The target was a cystatin domain-containing protein from the IRL clade of legumes. Its binding site lay mainly on β-strands and adjoining loops, where nonpolar side chains sat among polar and charged ones.

Target sequence, possibly one domain of the protein: MKFQSIVFLIVVMLASTDKNQAIPPEGGSSNNVSDPHVIDIANFAVTEFNKGNILLLKLKLVKVIKAESQVLVGGFVNNQLTISASQRFNYDIHKYEAVVLEKPSEQFRNLTSFKRVHD

Starting binder, a nanobody (VHH): QVQLVESGGGLVQAGGSLRLSCVVSGSVSSIIMMGWYRQAPGKQRELVAAILGNGITYYVDSVKGRFTISKDNAKKTVYLQMNSLKPEDTADYFCNLDYQSGRLRSVWGQGTQVTVSS

Computed backbone of the complex, before any changes:
């Protein structure tokens, strides 16, 4: 009579265990590159990179190719982005890897790495 | 294998100072962030201060102006200078390291007790 209840309990426990204990592979979770927050992080990265460069080397964001995030201890989130950006004077488009550390509850952001990736 | 060892805790009167140290042993390829956390009895572990791989620091409001996080890369050591200590700073203090070694890794130290008497 209660066989259905036992099976239902096992399925719920397994689903809850998988859901609650499902940890993404190290390297974080993939994010939607069209997400406004992801685009905002990408714009922040380019803006911060440009502050350290002369006018001729400044970049303009073209698009976000890939975005991953990793939740760290202390409420920090590490964002790893692959972007394409154009050089101001020649319109050449290249890929870059940008890393932005955030603590969203405090509206804290820091560009920790920005480098060109060879295609 | 990466390990963290904290030291420098102890008993101090209110208004006093302590300096905590966290020594990193083992091979670490790319540090994302190191931080100090504290846990008082019956409370959750909370962030106190962090230092990023590029040297930028972050502090929670309750310790700003009193605590300073710093690092010595040659000694593979992170410090927490704690000045103007208050009884509410009494806690176990833990060092944490987030680093990249192929993938993201997170490591905790064993903790060091700080007790501030009134």
């Amino acid at each position: 009579m209660k066989f259905q209840s036992i099976v239902f309990l096992i399925v719920v426990m397994l689903a809850s265990t998988d859901k609650n204990q499902a940890i993404p592979p190290e390297g974080g979770s993939s994010n939607n590159v069209s997400d406004p927050h992801v685009i905002d992080i990408a714009n922040f990265a380019v803006t911060e990179f440009n502050k350290g460069n002369i006018l001729l080397l400044k970049l303009k964001l073209v698009k976000v190719i890939k975005a991953e995030s990793q939740v760290l201890v202390g409420g920090f989130v590490n964002n790893q982005l692959t972007i394409s950006a154009s050089q101001r004077f020649n319109y050449d488009i290249h890929k870059y890897e940008a890393v932005v550390l955030e603590k969203p509850s405090e509206q804290f952001r820091n560009l920790t790495s920005f480098k060109r990736v060879h295609d | 294998q990466v390990q963290l060892v904290e030291s420098g805790g102890g008993l101090v009167q209110a208004g006093g100072s302590l300096r905590l140290s966290c020594v990193v042993s083992g091979s670490v390829s790319s540090i994302i962030m190191m931080g100090w956390y504290r846990q008082a009895p019956g409370k959750q572990r909370e962030l106190v201060a962090a230092i990023l791989g590029n040297g930028i620091t972050y502090y929670v409001d309750s310790v700003k102006g009193r605590f300073t996080i710093s690092k010595d890369n040659a000694k593979k050591t992170v410090y927490l200078q704690m000045n103007s200590l208050k009884p509410e700073d009494t806690a176990d203090y833990f060092c944490n390291l987030d680093y990249q070694s192929g993938r993201l890794r997170s490591v905790w130290g064993q903790g060091t007790q700080v007790t501030v008497s009134s």

Numbering ran sequentially along each chain, without an antibody numbering scheme. All structures and effects described here were computed rather than measured.

At the start, the binder's framework and CDR3 met the target's L72 and V73, with framework Y37 hydrogen bonding to the backbone of target V73 and G74. CDR1 and CDR2 surrounded target F76, and CDR2 extended toward target F108 and N110. Each variant carried one swap in the binder and was compared with the template, meaning the best design up to that point.

The predicted effect of L52->P on binding was roughly neutral. This CDR2 leucine had lain against the target's L101, F108, N110 and T112, whereas proline reached only L101. Binder N54 also lost its hydrogen bond to target N110, and binder L104 left target Q70. New contacts may have compensated: binder I32 met target L72, while binder D98 and Q100 hydrogen bonded to the target's V73 backbone and Q70, respectively. The template stayed unchanged.

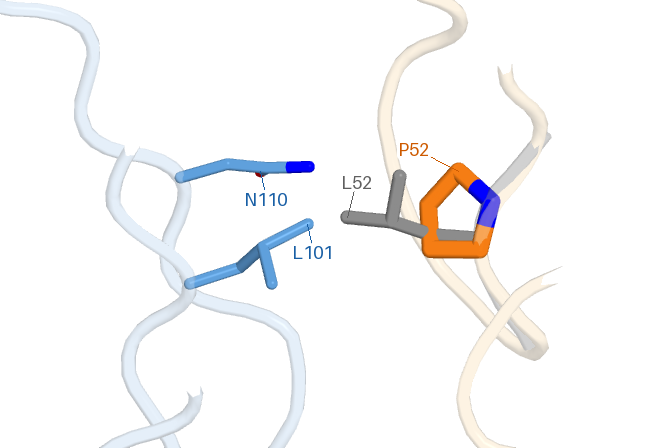
L52->P near target L101 and N110, with the old binder laid onto the new pose, the old side chain in gray, the new one in orange and target residues in blue. The close-ups each come from a single predicted structure, whose polar contacts are dashed; the text follows the consensus of the predictions, so the two can differ.

For N54->V, also in CDR2, the predicted verdict was destabilizing for binding. Asparagine had hydrogen bonded to target N110, and the variant could not be placed reliably on the target. Valine has no side-chain donor or acceptor, so losing that bond was a plausible cause.

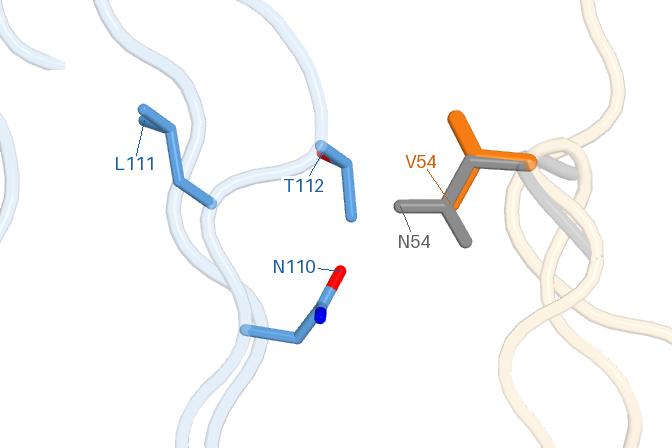
N54->V laid onto the earlier pose, beside target N110, L111 and T112.

Binding computed for L104->P was essentially unaltered. In CDR3, leucine had touched the target's Q70 and L72, and proline retained only Q70. The nonpolar contact with L72 therefore seemed dispensable, but the swap offered no advantage and was not kept.

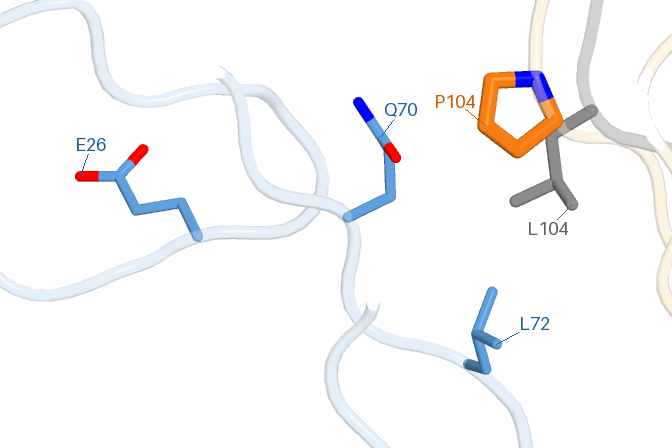
L104->P with target E26, Q70 and L72.

The D98->L variant was predicted to associate far less readily than the template. The CDR3 aspartate had rested against target L72, which might seem a natural partner for leucine, yet no dependable pose emerged. The acidic group may have helped shape the loop or keep it solvated, roles that leucine could not fill.

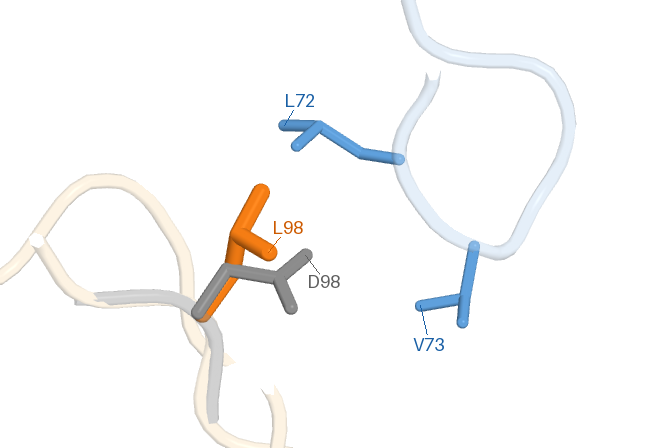
D98->L superimposed on the earlier pose, near target L72 and V73.

Y58->V had a strongly detrimental effect on predicted binding. This CDR2 tyrosine had spanned the target's F76, K103, E106 and F108, and with valine the binder's placement became uncertain. A broad ring can cover aromatic neighbors and the hydrocarbon stems of charged ones together, and valine was probably too small to do so.

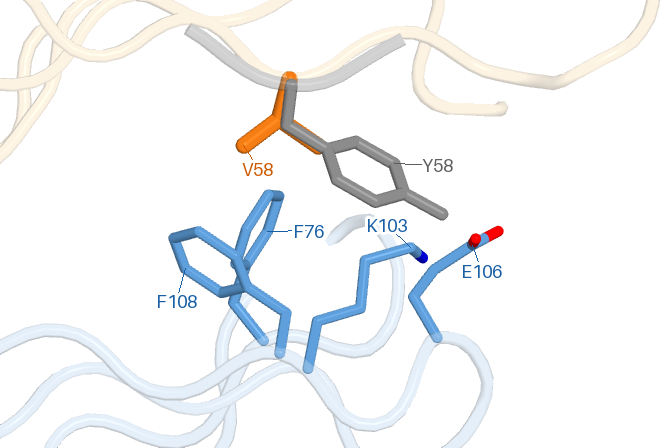
Y58->V among target F76, K103, E106 and F108.

The computed verdict on A50->N was strongly destabilizing. The small CDR2 alanine had sat directly against target F76, and the variant yielded no trustworthy complex. A larger, polar amide probably crowded the aromatic ring while finding no hydrogen-bond partner there.

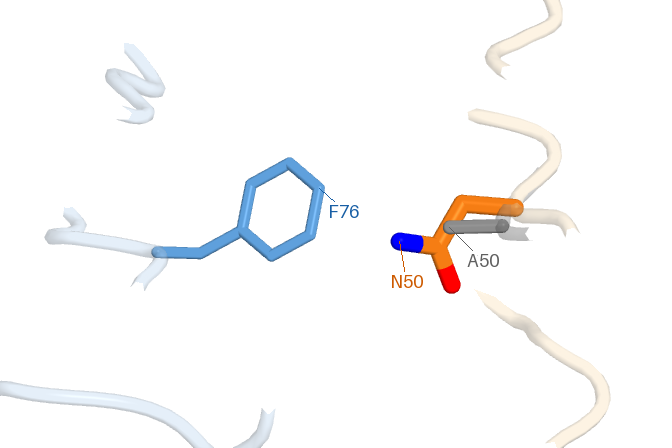
A50->N next to target F76.

Tighter binding was computed for M33->L. In CDR1, methionine had contacted the target's L72 and F76, while leucine touched only F76, so added contact did not explain the gain. Leucine is equally nonpolar but less flexible, and it may have settled against the ring at a lower entropic cost. This variant became the template.

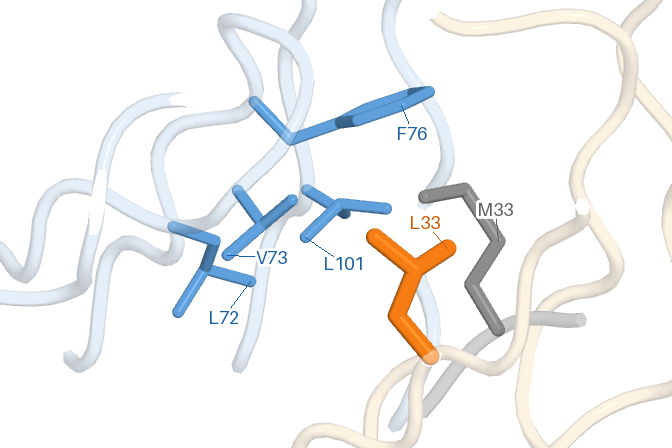
M33->L with target L72, V73, F76 and L101.

With L52->R, the binder was expected to associate much less readily than the template. Leucine had been nestled against the target's L101, F108 and N110, and arginine left the binding mode unresolved. Since proline had been tolerated here, the likely difficulty was fitting a long, charged side chain against a largely nonpolar patch.

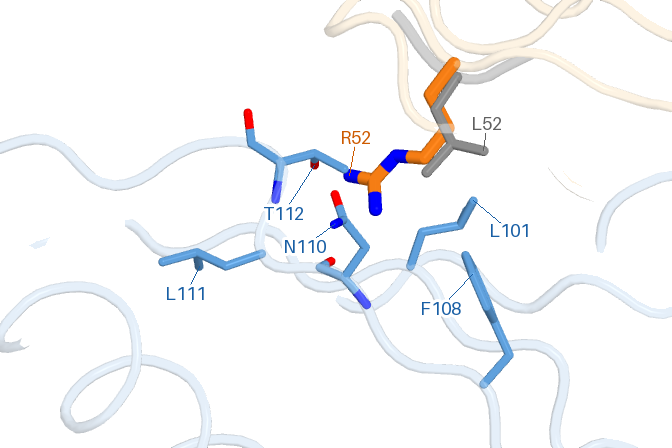
L52->R overlaid on the earlier pose, with target L101, F108, N110, L111 and T112.

The modelled effect of D98->E on binding was favorable. Aspartate had touched target L72, and glutamate reached both L72 and V73. Its extra methylene apparently extended the contact while preserving the acidic group that leucine had lacked. E98 joined L33 in the template.

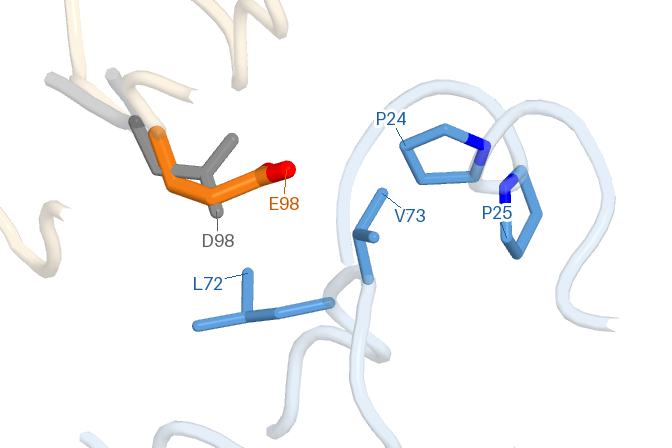
D98->E near target P24, P25, L72 and V73.

L33->P was predicted to be severely destabilizing for binding. Leucine had leaned on target F76, and the proline variant had no well-defined position on the target. Proline reaches less far than leucine or methionine and restricts the backbone, so it may have both uncovered F76 and distorted the end of CDR1.

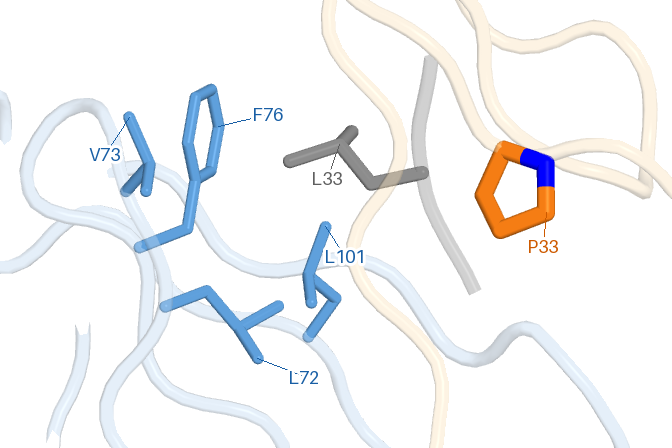
L33->P placed on the earlier pose, beside target L72, V73, F76 and L101.

Far weaker binding was computed for Y58->E. Tyrosine's contacts with the target's F76, K103, E106 and F108 gave way to an unreliable pose. Glutamate could in principle pair with K103, but it also brought negative charge near E106 and offered no ring to the phenylalanines.

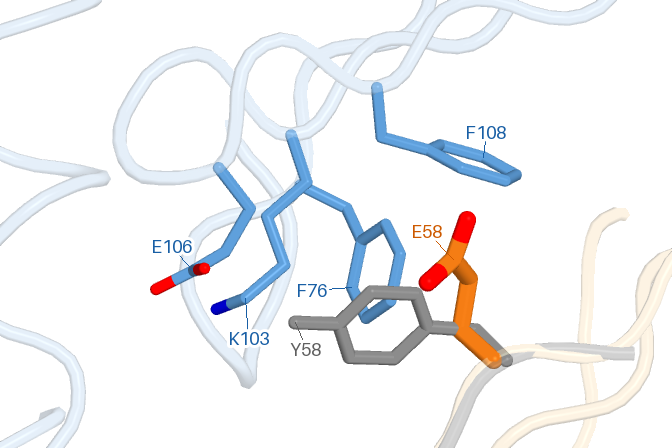
Y58->E laid onto the earlier pose, among target F76, K103, E106 and F108.

The S106->W variant was predicted to associate with the target far less readily than the template. This CDR3 serine had only grazed target V73, and with tryptophan no convincing arrangement was found. So light a contact did not imply spare room: the bulky indole may have collided with the target or displaced the binder's own loop.

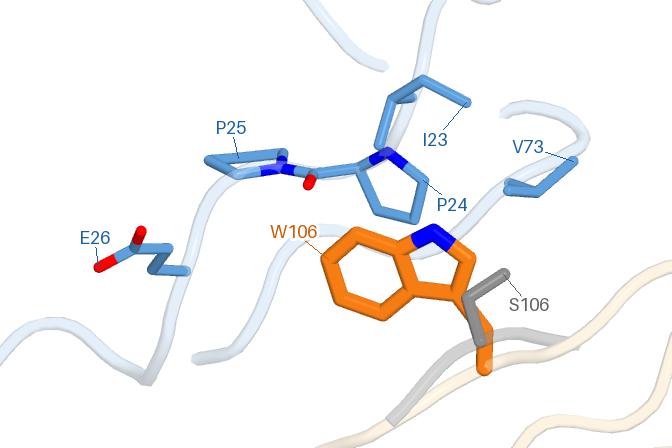
S106->W superimposed on the earlier pose, near target I23, P24, P25, E26 and V73.

The effect of Y58->R on computed binding was highly unfavorable. Where tyrosine had bridged the target's F76, K103, E106 and F108, arginine gave no credible docking. It might have paired with E106, but would also have faced the positive K103. With both charges disfavored, loss of the ring was the simpler explanation.

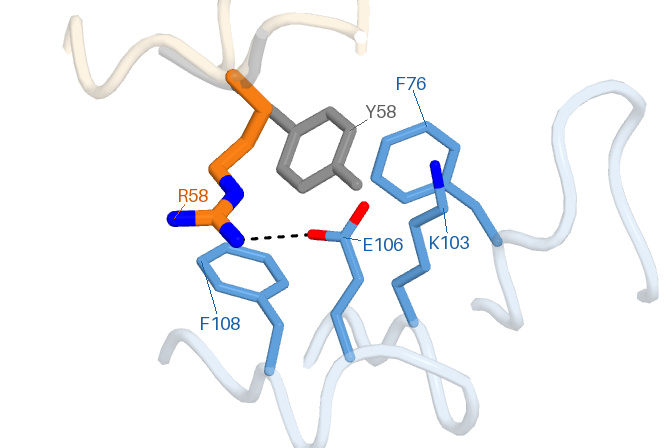
Y58->R with target F76, K103, E106 and F108.

The predicted verdict on L104->F was about neutral. In this template leucine had touched target L72, whereas phenylalanine met target G27 and Q70. Binder E98 gained a hydrogen bond to the backbone of target V73, and binder Q100 gained another to target Q80, without net benefit. As with proline, the position seemed permissive, and leucine stayed.

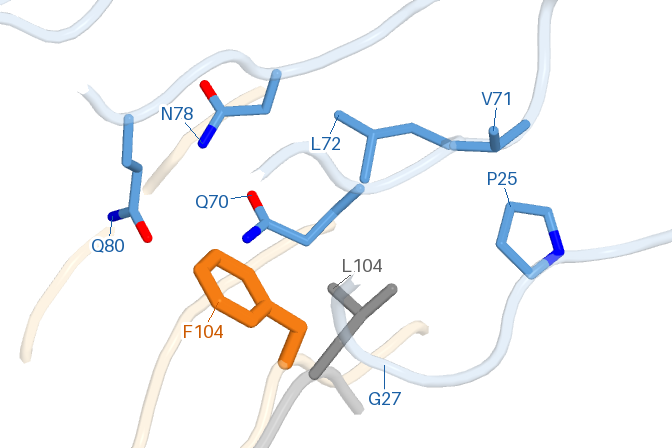
L104->F amid target P25, G27, Q70, V71, L72, N78 and Q80.

For Y58->N, the computed binding was much weaker. The tyrosine's fit against target F76, K103, E106 and F108 was replaced by an uncertain placement. Asparagine is polar and uncharged, so hydrogen-bonding ability alone did not appear to substitute for a large aromatic surface.

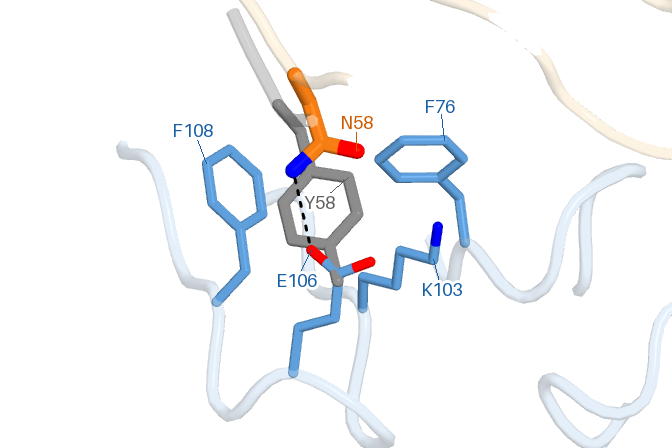
Y58->N beside target F76, K103, E106 and F108.

The I56->V variant was predicted to associate more readily than the template. Both the old and new CDR2 side chains touched target N110, so the contacts did not account for the improvement. Valine keeps the β-branch with one carbon fewer, which may have eased the fit. V56 was carried forward with L33 and E98.

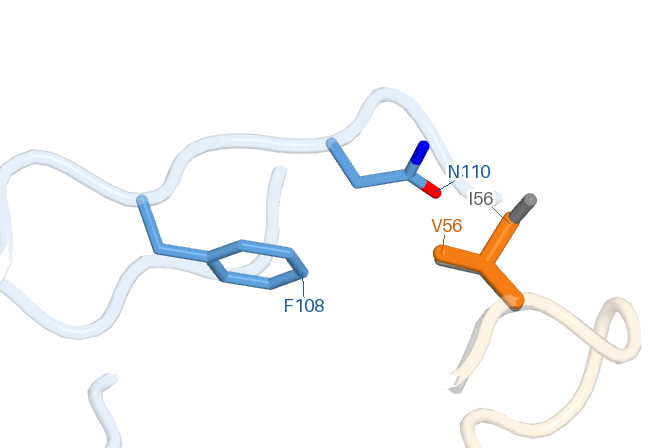
I56->V next to target F108 and N110.

N96->M had a strongly adverse effect on predicted binding. Asparagine, at the base of CDR3, had sat against target V73, whereas methionine scarcely brushed it. Binder E98 gained a hydrogen bond to the V73 backbone, but this did not offset the loss. A longer side chain apparently fitted poorly, even though it was nonpolar like its neighbor.

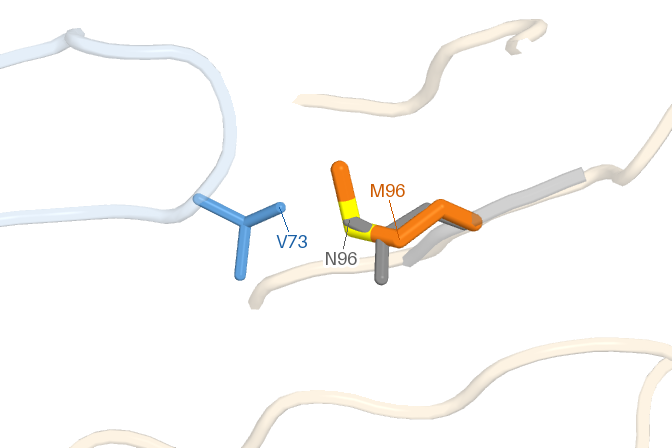
N96->M near target V73, with the old binder laid onto the new pose.

N96->Y was judged, by prediction, to be sharply destabilizing. Asparagine's contact with target V73 gave way to a complex that could not be modelled with confidence. Together with the methionine result, this suggested a confined space suited to a short, polar residue.

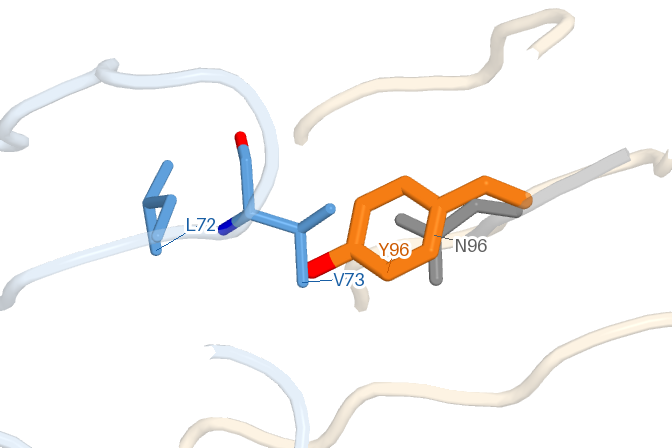
N96->Y overlaid on the earlier pose, beside target L72 and V73.

Much weaker binding was computed for N54->Q. In this template, asparagine had hydrogen bonded to target N110 and the backbone of target L111, and had touched target T112. Glutamine kept the N110 bond and the T112 contact but lost the backbone bond, while binder L52 shifted from target F108 to T112. The longer amide probably disturbed the local geometry. With valine also disfavored, both length and polarity seemed to matter, and asparagine was retained.

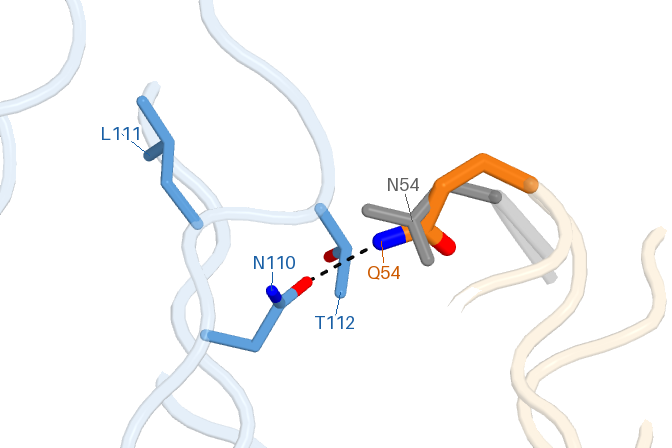
N54->Q with target N110, L111 and T112.

The best design overall combined M33->L/D98->E/I56->V. It was predicted to bind far better than the starting nanobody, although its modelled interface was only moderately confident. In that model, binder L33 touched target L72 as well as F76.

Final sequence: QVQLVESGGGLVQAGGSLRLSCVVSGSVSSIILMGWYRQAPGKQRELVAAILGNGVTYYVDSVKGRFTISKDNAKKTVYLQMNSLKPEDTADYFCNLEYQSGRLRSVWGQGTQVTVSS

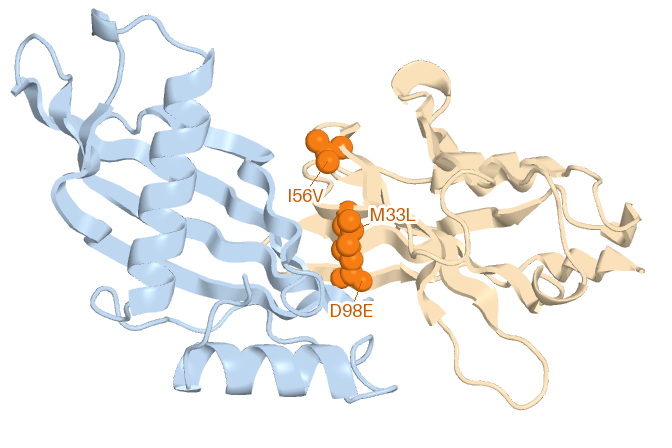
The whole final complex, with the target in pale blue, the binder in pale orange and side chains that differ from the start as orange spheres.

Taken together, the predictions favored a close, largely nonpolar fit around target F76: leucine at binder position 33, a small alanine at 50, and tyrosine at 58, whose ring also reached target K103, E106 and F108. Near target L101, F108 and N110, they favored a nonpolar residue at binder 52 and valine over isoleucine at 56. Asparagine at 54 supplied hydrogen bonds to target N110 and the L111 backbone.

Along target L72 and V73, the predictions favored glutamate at binder 98 and the compact asparagine at 96, while 104 accepted differently shaped nonpolar residues. The binder's framework Y37, L47 and W108 also contacted the target but were never varied. The changes to avoid, by these predictions, were removing the ring at 58, altering the amide at 54, and introducing proline at 33, arginine at 52, leucine at 98, or bulkier side chains at 50, 96 and 106. The computed gains all came from conservative swaps that kept a side chain's chemistry and adjusted its length or shape.